The target is the flagellar export chaperone FliS from a Planctomycetota bacterium.

Target sequence: MNPKNAAAAYKQDTFENAPPLKIVRMLYAGAIRFLDRAVGCDAADTSSRFAYWVGRADAIVCELRIALKEPTGGDEALKQNLDELYRFVEERLCTAMTEHSEEPVAEARSVLATLLEAWDQLQVNQVSTQP

Starting minibinder sequence: DDDDDILDFLLDEDNIPELRRFLRRNQDEIFRLIAKEMEGGKLSPSLLRGLIKAFEIAVDYYERHPDSDANSEQRERIKKQMEELKKMLRKLQ

The two are predicted to dock like this:
Amino acid sequence: MNPKNAAAAYKQDTFENAPPLKIVRMLYAGAIRFLDRAVGCDAADTSSRFAYWVGRADAIVCELRIALKEPTGGDEALKQNLDELYRFVEERLCTAMTEHSEEPVAEARSVLATLLEAWDQLQVNQVSTQP
Amino acid sequence: DDDDDILDFLLDEDNIPELRRFLRRNQDEIFRLIAKEMEGGKLSPSLLRGLIKAFEIAVDYYERHPDSDANSEQRERIKKQMEELKKMLRKLQ
């Protein structure tokens, strides 16, 4: 067994034991952090890492949207609302990469940050009993 | 930085199928909890306010960029969804 496989198994086991809402909030925070790194780059310079960091954030949003397609017993209107917002974010990030412009990143970031605040309020209101 | 290491692991191309599988298993539970909060008129005002604010960002963008026919269709759909959410919030107040 090579060391990479052992490290991957350990991280996967730790990840699977985390509360689901914490993981979703961590993905939102990660996407926002990647967009902040992108803004730190020169978007007009095609040799900068701007597109790389935008792409990392886009991958997270893509996975969040794919997960909405799972059949659940939940509210389909809520899923449609989130799907519309994720589609807006994905389009803004695509434009940022193709037009080499940071302005769409700020719009995408604002949507993600607003939703993350809403998730934070849900956790506070529920008062997690299992840390 | 430790959160970055976990995100790097999750977003590695070799681990995308595992991330997707994990999200599928756990997102079902998350959505059930959220749907439970909204069922029977027990809606979370903080979630409704967050969704409305997010839609307002998108609407504001479309109003600043009126030149695209595609923008007008998406703008109208987003406006309708936003108004439905505002109705729900008013019923809770």

All structures and binding outcomes below are computed predictions, not measurements.

The first variant, D3E with K53R, is predicted to bind about as well as the starting design, which remains the reference. In binder helix 1, E3 rests against target M26, which D3 only grazed. In helix 3, R53 loses the salt bridge that K53 made to target E117 and most of its contact with target T114. The changes may offset each other, or both may matter little.

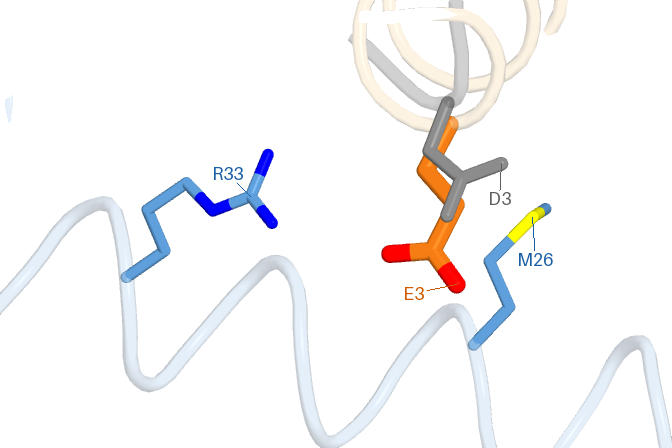
Binder substitution D3E near target M26 and R33, with the old side chain gray, the new one orange and target residues blue. Throughout, dashed lines are the polar contacts of just the one model drawn; the text goes by what most predictions agree on, which may be fewer bonds.

Combining I16T, R64K and I78L leaves predicted binding essentially unchanged. Binder position 16 only brushes target E63 with either side chain, while L78 in helix 4 sits more closely against target E84 than I78 did. K64 gives up the salt bridge to target E107, and binder R24 loses its bridge to target E70, suggesting that neither pairing is essential here.

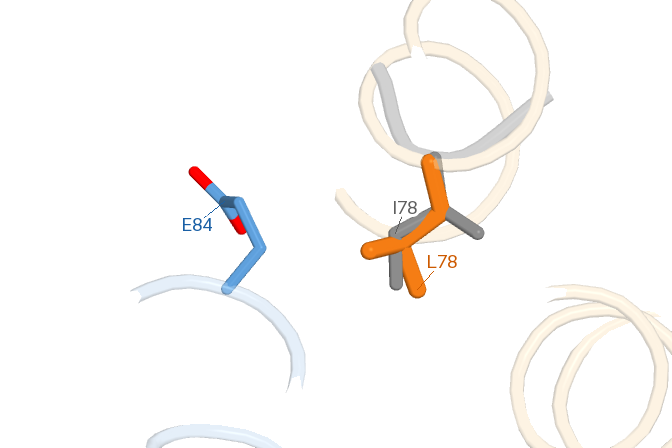
Binder substitution I78L beside target E84.

For L23D, Q27K and Y62F, the prediction is probably no real difference in affinity. In binder helix 2, D23 loses the leucine's packing against target L27 and E63, but K27 forms a salt bridge with that glutamate and contacts target A67. Binder F62 keeps the tyrosine's contact with target F88. The new charge pair may compensate for the lost hydrophobic contact.

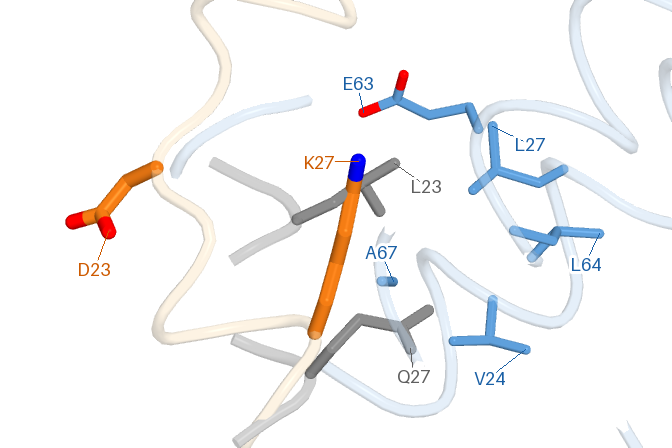
Binder substitutions Q27K and L23D with target V24, L27, E63, L64 and A67.

The I30V, E37L and R64K variant's modelled grip is no tighter or looser than the reference's. Although smaller, binder V30 still reaches target P20 and L21. The L37 side chain cannot make the glutamate's hydrogen bond to target Q126, and K64 again loses the bridge to target E107. Both polar contacts appear dispensable in this setting.

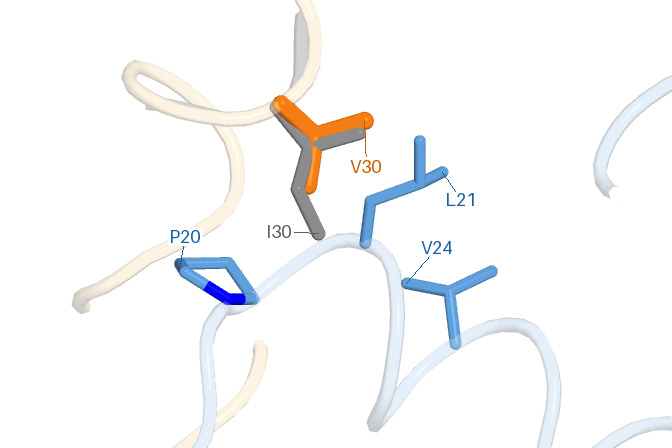
Binder substitution I30V with target P20, L21 and V24.

The binder bearing Y61R and Y62H is expected to engage the target about as tightly as the reference does. In helix 3, R61 retains packing against target F88, R92 and E107. It exchanges a hydrogen bond to R92 for a salt bridge to E107, a gain perhaps cancelled by repulsion between the arginines. Binder H62 makes only slight contact with target F88.

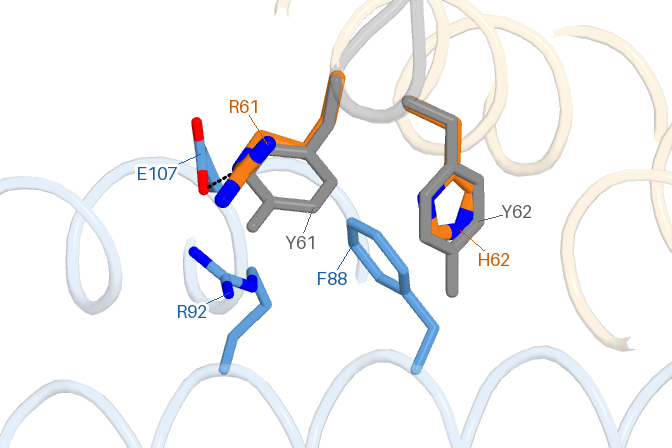
Binder substitutions Y61R and Y62H with target F88, R92 and E107.

For L10D, E18K and I78A, the computed call is no difference. Binder D10 loses the leucine's contact with target F15, K18 stays at the fringe of target Q12, and A78 gives up a marginal contact with target E84. New contacts elsewhere, including binder L11 against target G30 and a bridge from binder R24 to target E63, may absorb the loss.

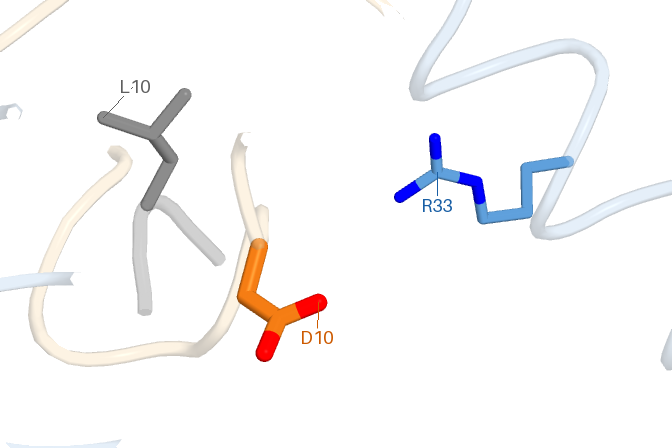
Binder substitution L10D with target R33, the old binder superimposed on the new pose.

Together, L19A and Y62F are predicted to make the binder hold the target more tightly. In helix 2, L19 lay against target E63, whereas A19 lightly touches target F15. Binder F62 stays on target F88. Helix 1 contacts rearrange: binder D2, I6 and L10 gain target T14, I23 and M26, respectively, while the bridge from binder D4 to target R33 and the contact of binder L11 with target I60 disappear. Because Y62F brought no gain in an earlier combination, the smaller residue at 19 may be letting helix 1 settle differently, although neither substitution is isolated. Both are carried forward in the new reference.

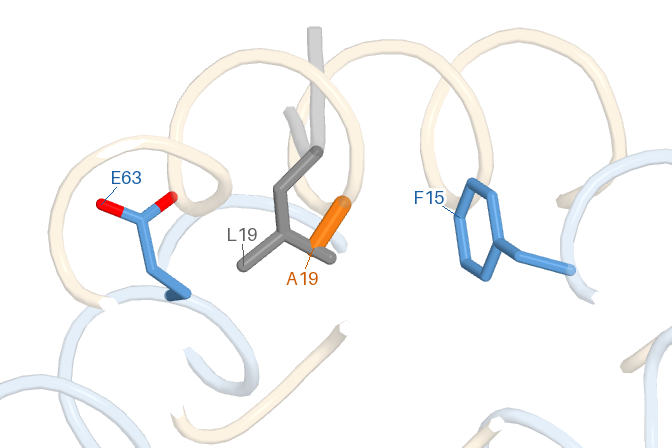
Binder substitution L19A with target F15 and E63.

For L11I, A54I and L85H, the prediction points to a large loss in affinity. Binder I11 keeps target F34 and the backbone hydrogen bond to target R56 but loses target G30. In helix 3, A54 fitted against target L85 and L115, and the bulkier I54 also meets target V111 and T114. Binder H85 largely withdraws from target N81. Crowding at position 54 or a poor fit of the β-branched residue at 11 could be responsible. The reference is retained.

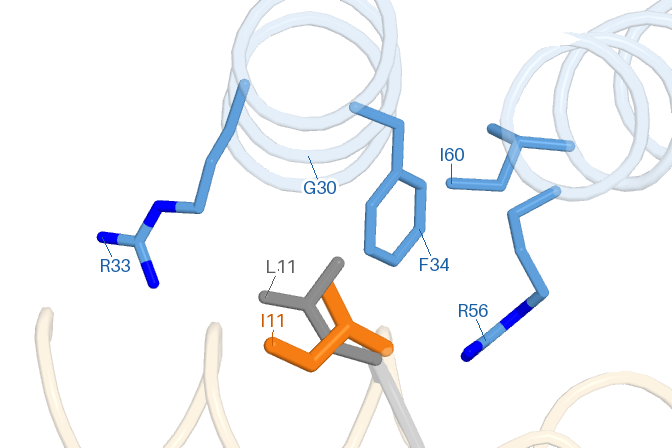
Binder substitution L11I with target G30, R33, F34, R56 and I60.

The G50K, Q74G and R77K variant has a tighter predicted grip than the reference. In helix 3, G50 scarcely reached target T114 and A118, whereas K50 lies along target E117 and A118 and forms a salt bridge with the glutamate. In helix 4, G74 loses a hydrogen bond to target E84, while K77 preserves the bridge to E84 without the arginine's close approach to target R87. Added packing, better charge matching and removal of a glycine from helix 3 could each contribute. This variant becomes the reference.

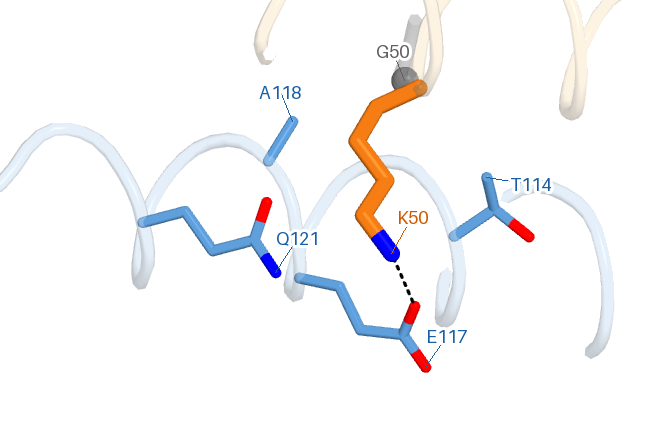
Binder substitution G50K with target T114, E117, A118 and Q121.

The binder bearing D3Q and L7I is predicted to engage the target far less tightly than the reference does. Binder D3 forms a salt bridge with target K22 in this reference, and neutral Q3 loses it. Binder position 7 moves from target M26 to G30 and R33. Although binder D2 takes over the bridge, it and binder I6 lose contact with target T14, suggesting that the start of helix 1 is less well seated.

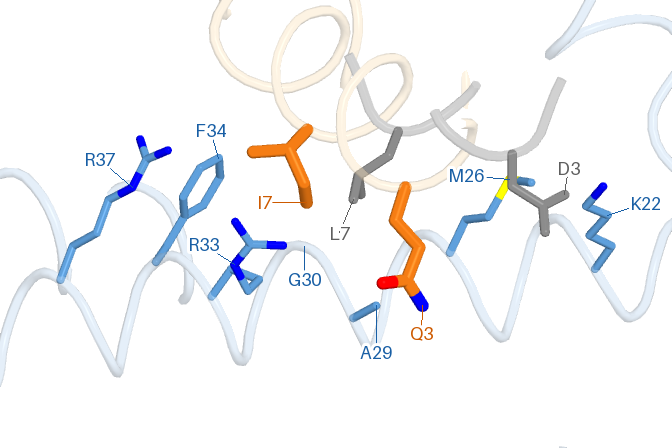
Binder substitutions L7I and D3Q with target K22, M26, A29, G30, R33, F34 and R37.

For F22I with M88T, the computed call is weaker binding. The binder's F22 ring spans target F15, P20 and I23, while I22 keeps F15 and meets target E16 but loses the rest of that nonpolar patch. Binder L10 also loses target F15 and M26. Binder position 88 has no stable target contact in either form, so loss of the ring is the likelier cause, though an effect of M88T on the fold cannot be excluded.

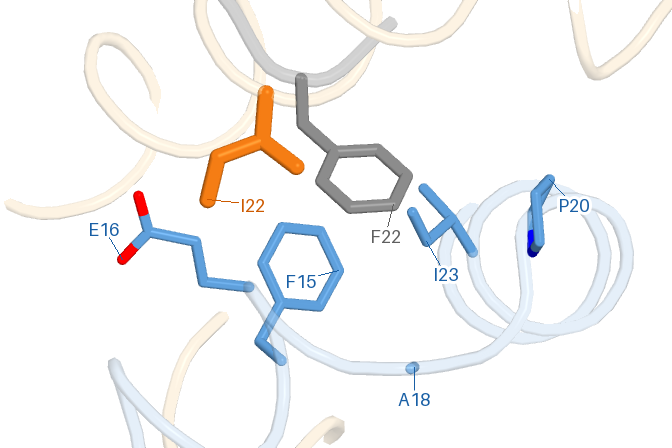
Binder substitution F22I with target F15, E16, A18, P20 and I23.

Q27T and I34V together leave predicted binding much as it was. Binder T27 keeps target E70 but not A67, and V34 keeps target L78 and W119 but not L122. Binder I30 gains contact with target W119, which may help explain why shortening these helix 2 side chains is tolerated. Neither substitution is carried forward.

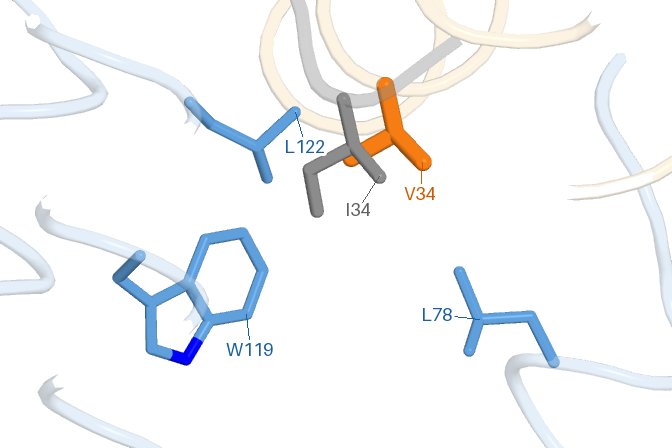
Binder substitution I34V with target L78, W119 and L122.

For S44P, L47F and Y61R, modelling suggests no real change in affinity. Binder P44, in a loop, gains contact with target L122, and F47 sits against target L78, A118 and L122, where the leucine made only glancing contacts. Binder R61 again pairs with target E107 close to the like charge of target R92. The added packing yields no evident benefit, possibly because binder F31 loses target L82, and the reference stands.

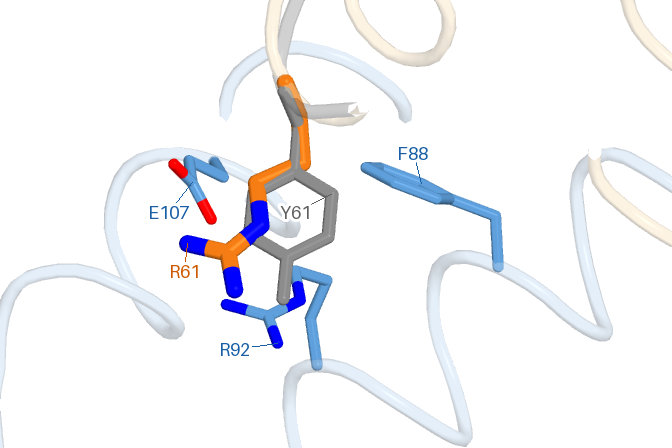
Binder substitution Y61R with target F88, R92 and E107.

The I6L and Y61R variant's modelled grip is far looser than the reference's. Binder I6 fits against target T14, I23 and M26, whereas L6 contacts target F15 and M26. Nearby, binder D2 and D5 lose target T14 and K11, respectively. Binder R61 behaves much as it did in the earlier neutral variants, so I6L is the more probable cause. Side-chain shape, beyond hydrophobicity alone, seems to matter at position 6.

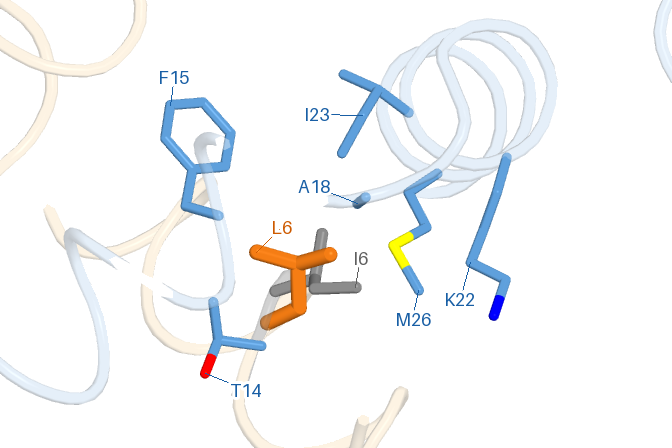
Binder substitution I6L with target T14, F15, A18, K22, I23 and M26.

The binder bearing D3Q and S46A is expected to engage the target much less tightly than the reference does. Binder Q3 lies against target K22 and M26 but lacks the charge for a salt bridge, and binder L10 and L11 lose target F15 and G30, respectively. S46A removes only a faint contact with target Q121. A second large loss involving D3Q suggests that the negative charge helps position helix 1, although the substitution is never tested alone.

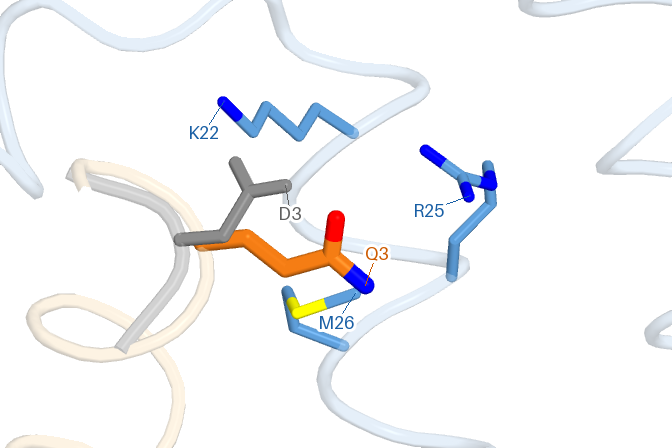
Binder substitution D3Q with target K22, R25 and M26.

For L10D with L11K, the predicted result is weaker binding. Binder L10 covered target F15, M26 and L27, while L11 lay against target G30, R33 and F34 and made a backbone hydrogen bond to target R56. Neither charged replacement holds a stable contact, and the pose shifts, bringing binder E13 to target F34 and R37. This largely nonpolar surface probably suits leucine better. L10D was tolerated earlier, when L10 was less engaged, so the loss may reflect L11K or the larger role of L10 in this reference.

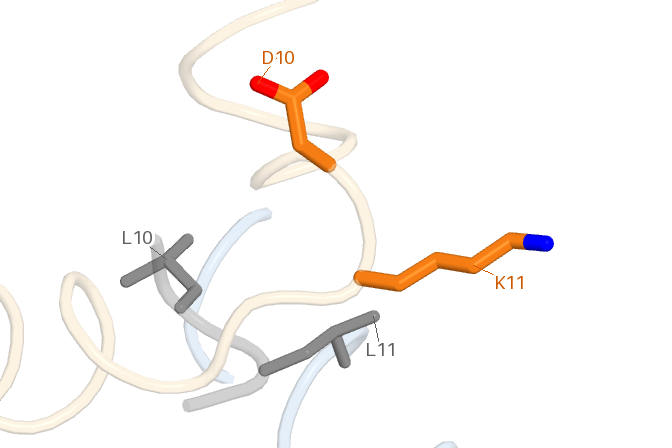
Binder substitutions L10D and L11K, with the old binder superimposed on the new pose and no target residue near enough to draw.

R20M and N71D together are predicted to make the binder hold the target far less tightly. Binder M20 contacts target L27, I60 and E63 but cannot form the arginine's salt bridge to E63. Binder I16 and L23 also lose that glutamate. New bridges from binder R24 to target E63 and from binder loop residue D71 to target R87 do not compensate. Binder R20 may help align helix 2, but a cost from N71D remains possible.

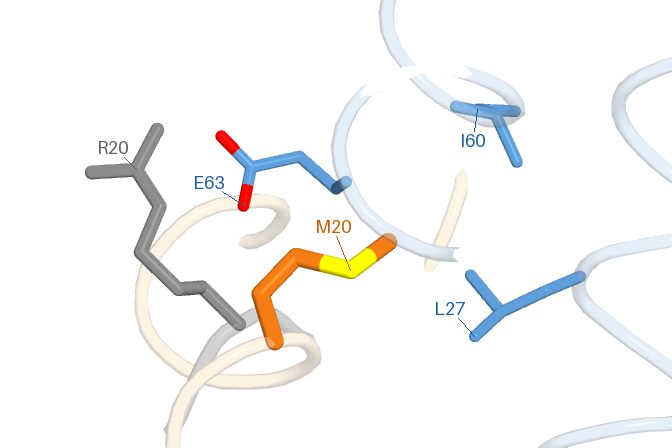
Binder substitution R20M with target L27, I60 and E63.

For E37G with F55R, the prediction is a large drop in affinity. Binder G37 loses most of its contact with target L122, while R55 keeps the phenylalanine's contacts with target N81 and L85 and adds a hydrogen bond to the N81 backbone. The contacts alone do not explain so large a loss. Placing a charge against target L85, or destabilizing helix 2 with glycine, may be costly.

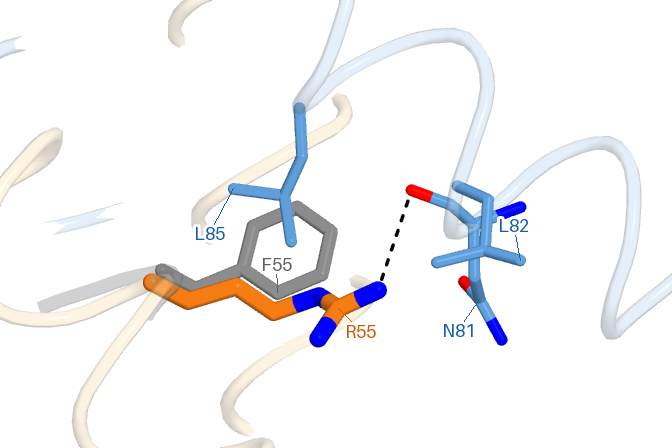
Binder substitution F55R with target N81, L82 and L85.

The best design overall carries L19A, G50K, Y62F, Q74G and R77K. It is predicted to bind more tightly than the starting design, and its interface is modelled with confidence.

Final sequence: DDDDDILDFLLDEDNIPEARRFLRRNQDEIFRLIAKEMEGGKLSPSLLRKLIKAFEIAVDYFERHPDSDANSEGREKIKKQMEELKKMLRKLQ

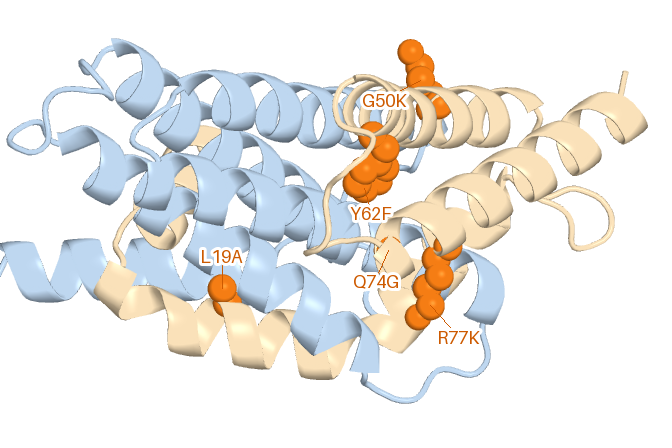
The final complex, with the target pale blue, the binder pale orange and side chains that differ from the start shown as orange spheres.

Against FliS, the predictions favor closely fitted nonpolar side chains flanked by complementary charges, though each positional preference is inferred from combined substitutions. In binder helix 1, they favor an acidic residue at 3 for target K22, isoleucine at 6 for target T14, I23 and M26, and leucines at 7, 10 and 11 along the target surface formed by F15, M26, L27, G30 and F34. In helix 2, they favor a small residue at 19, arginine at 20 for target E63, and an aromatic ring at 22 for target F15, P20 and I23. Binder F31 and I34 cover the region around target L78.

In helices 3 and 4, the preferred pattern is lysine at 50 and 77 for target E117 and E84, respectively, with alanine at 54 and phenylalanine at 55 against target L85 and phenylalanine at 62 against target F88. Binder positions 27, 61 and 64 appear more permissive. The predictions argue against neutralizing binder D3 or R20, changing the branching of helix 1's nonpolar residues, removing the ring at 22, enlarging position 54, or introducing charge at 11 or 55. Extra contacts alone do not reliably improve predicted binding, particularly when they come at the expense of helix 1 packing.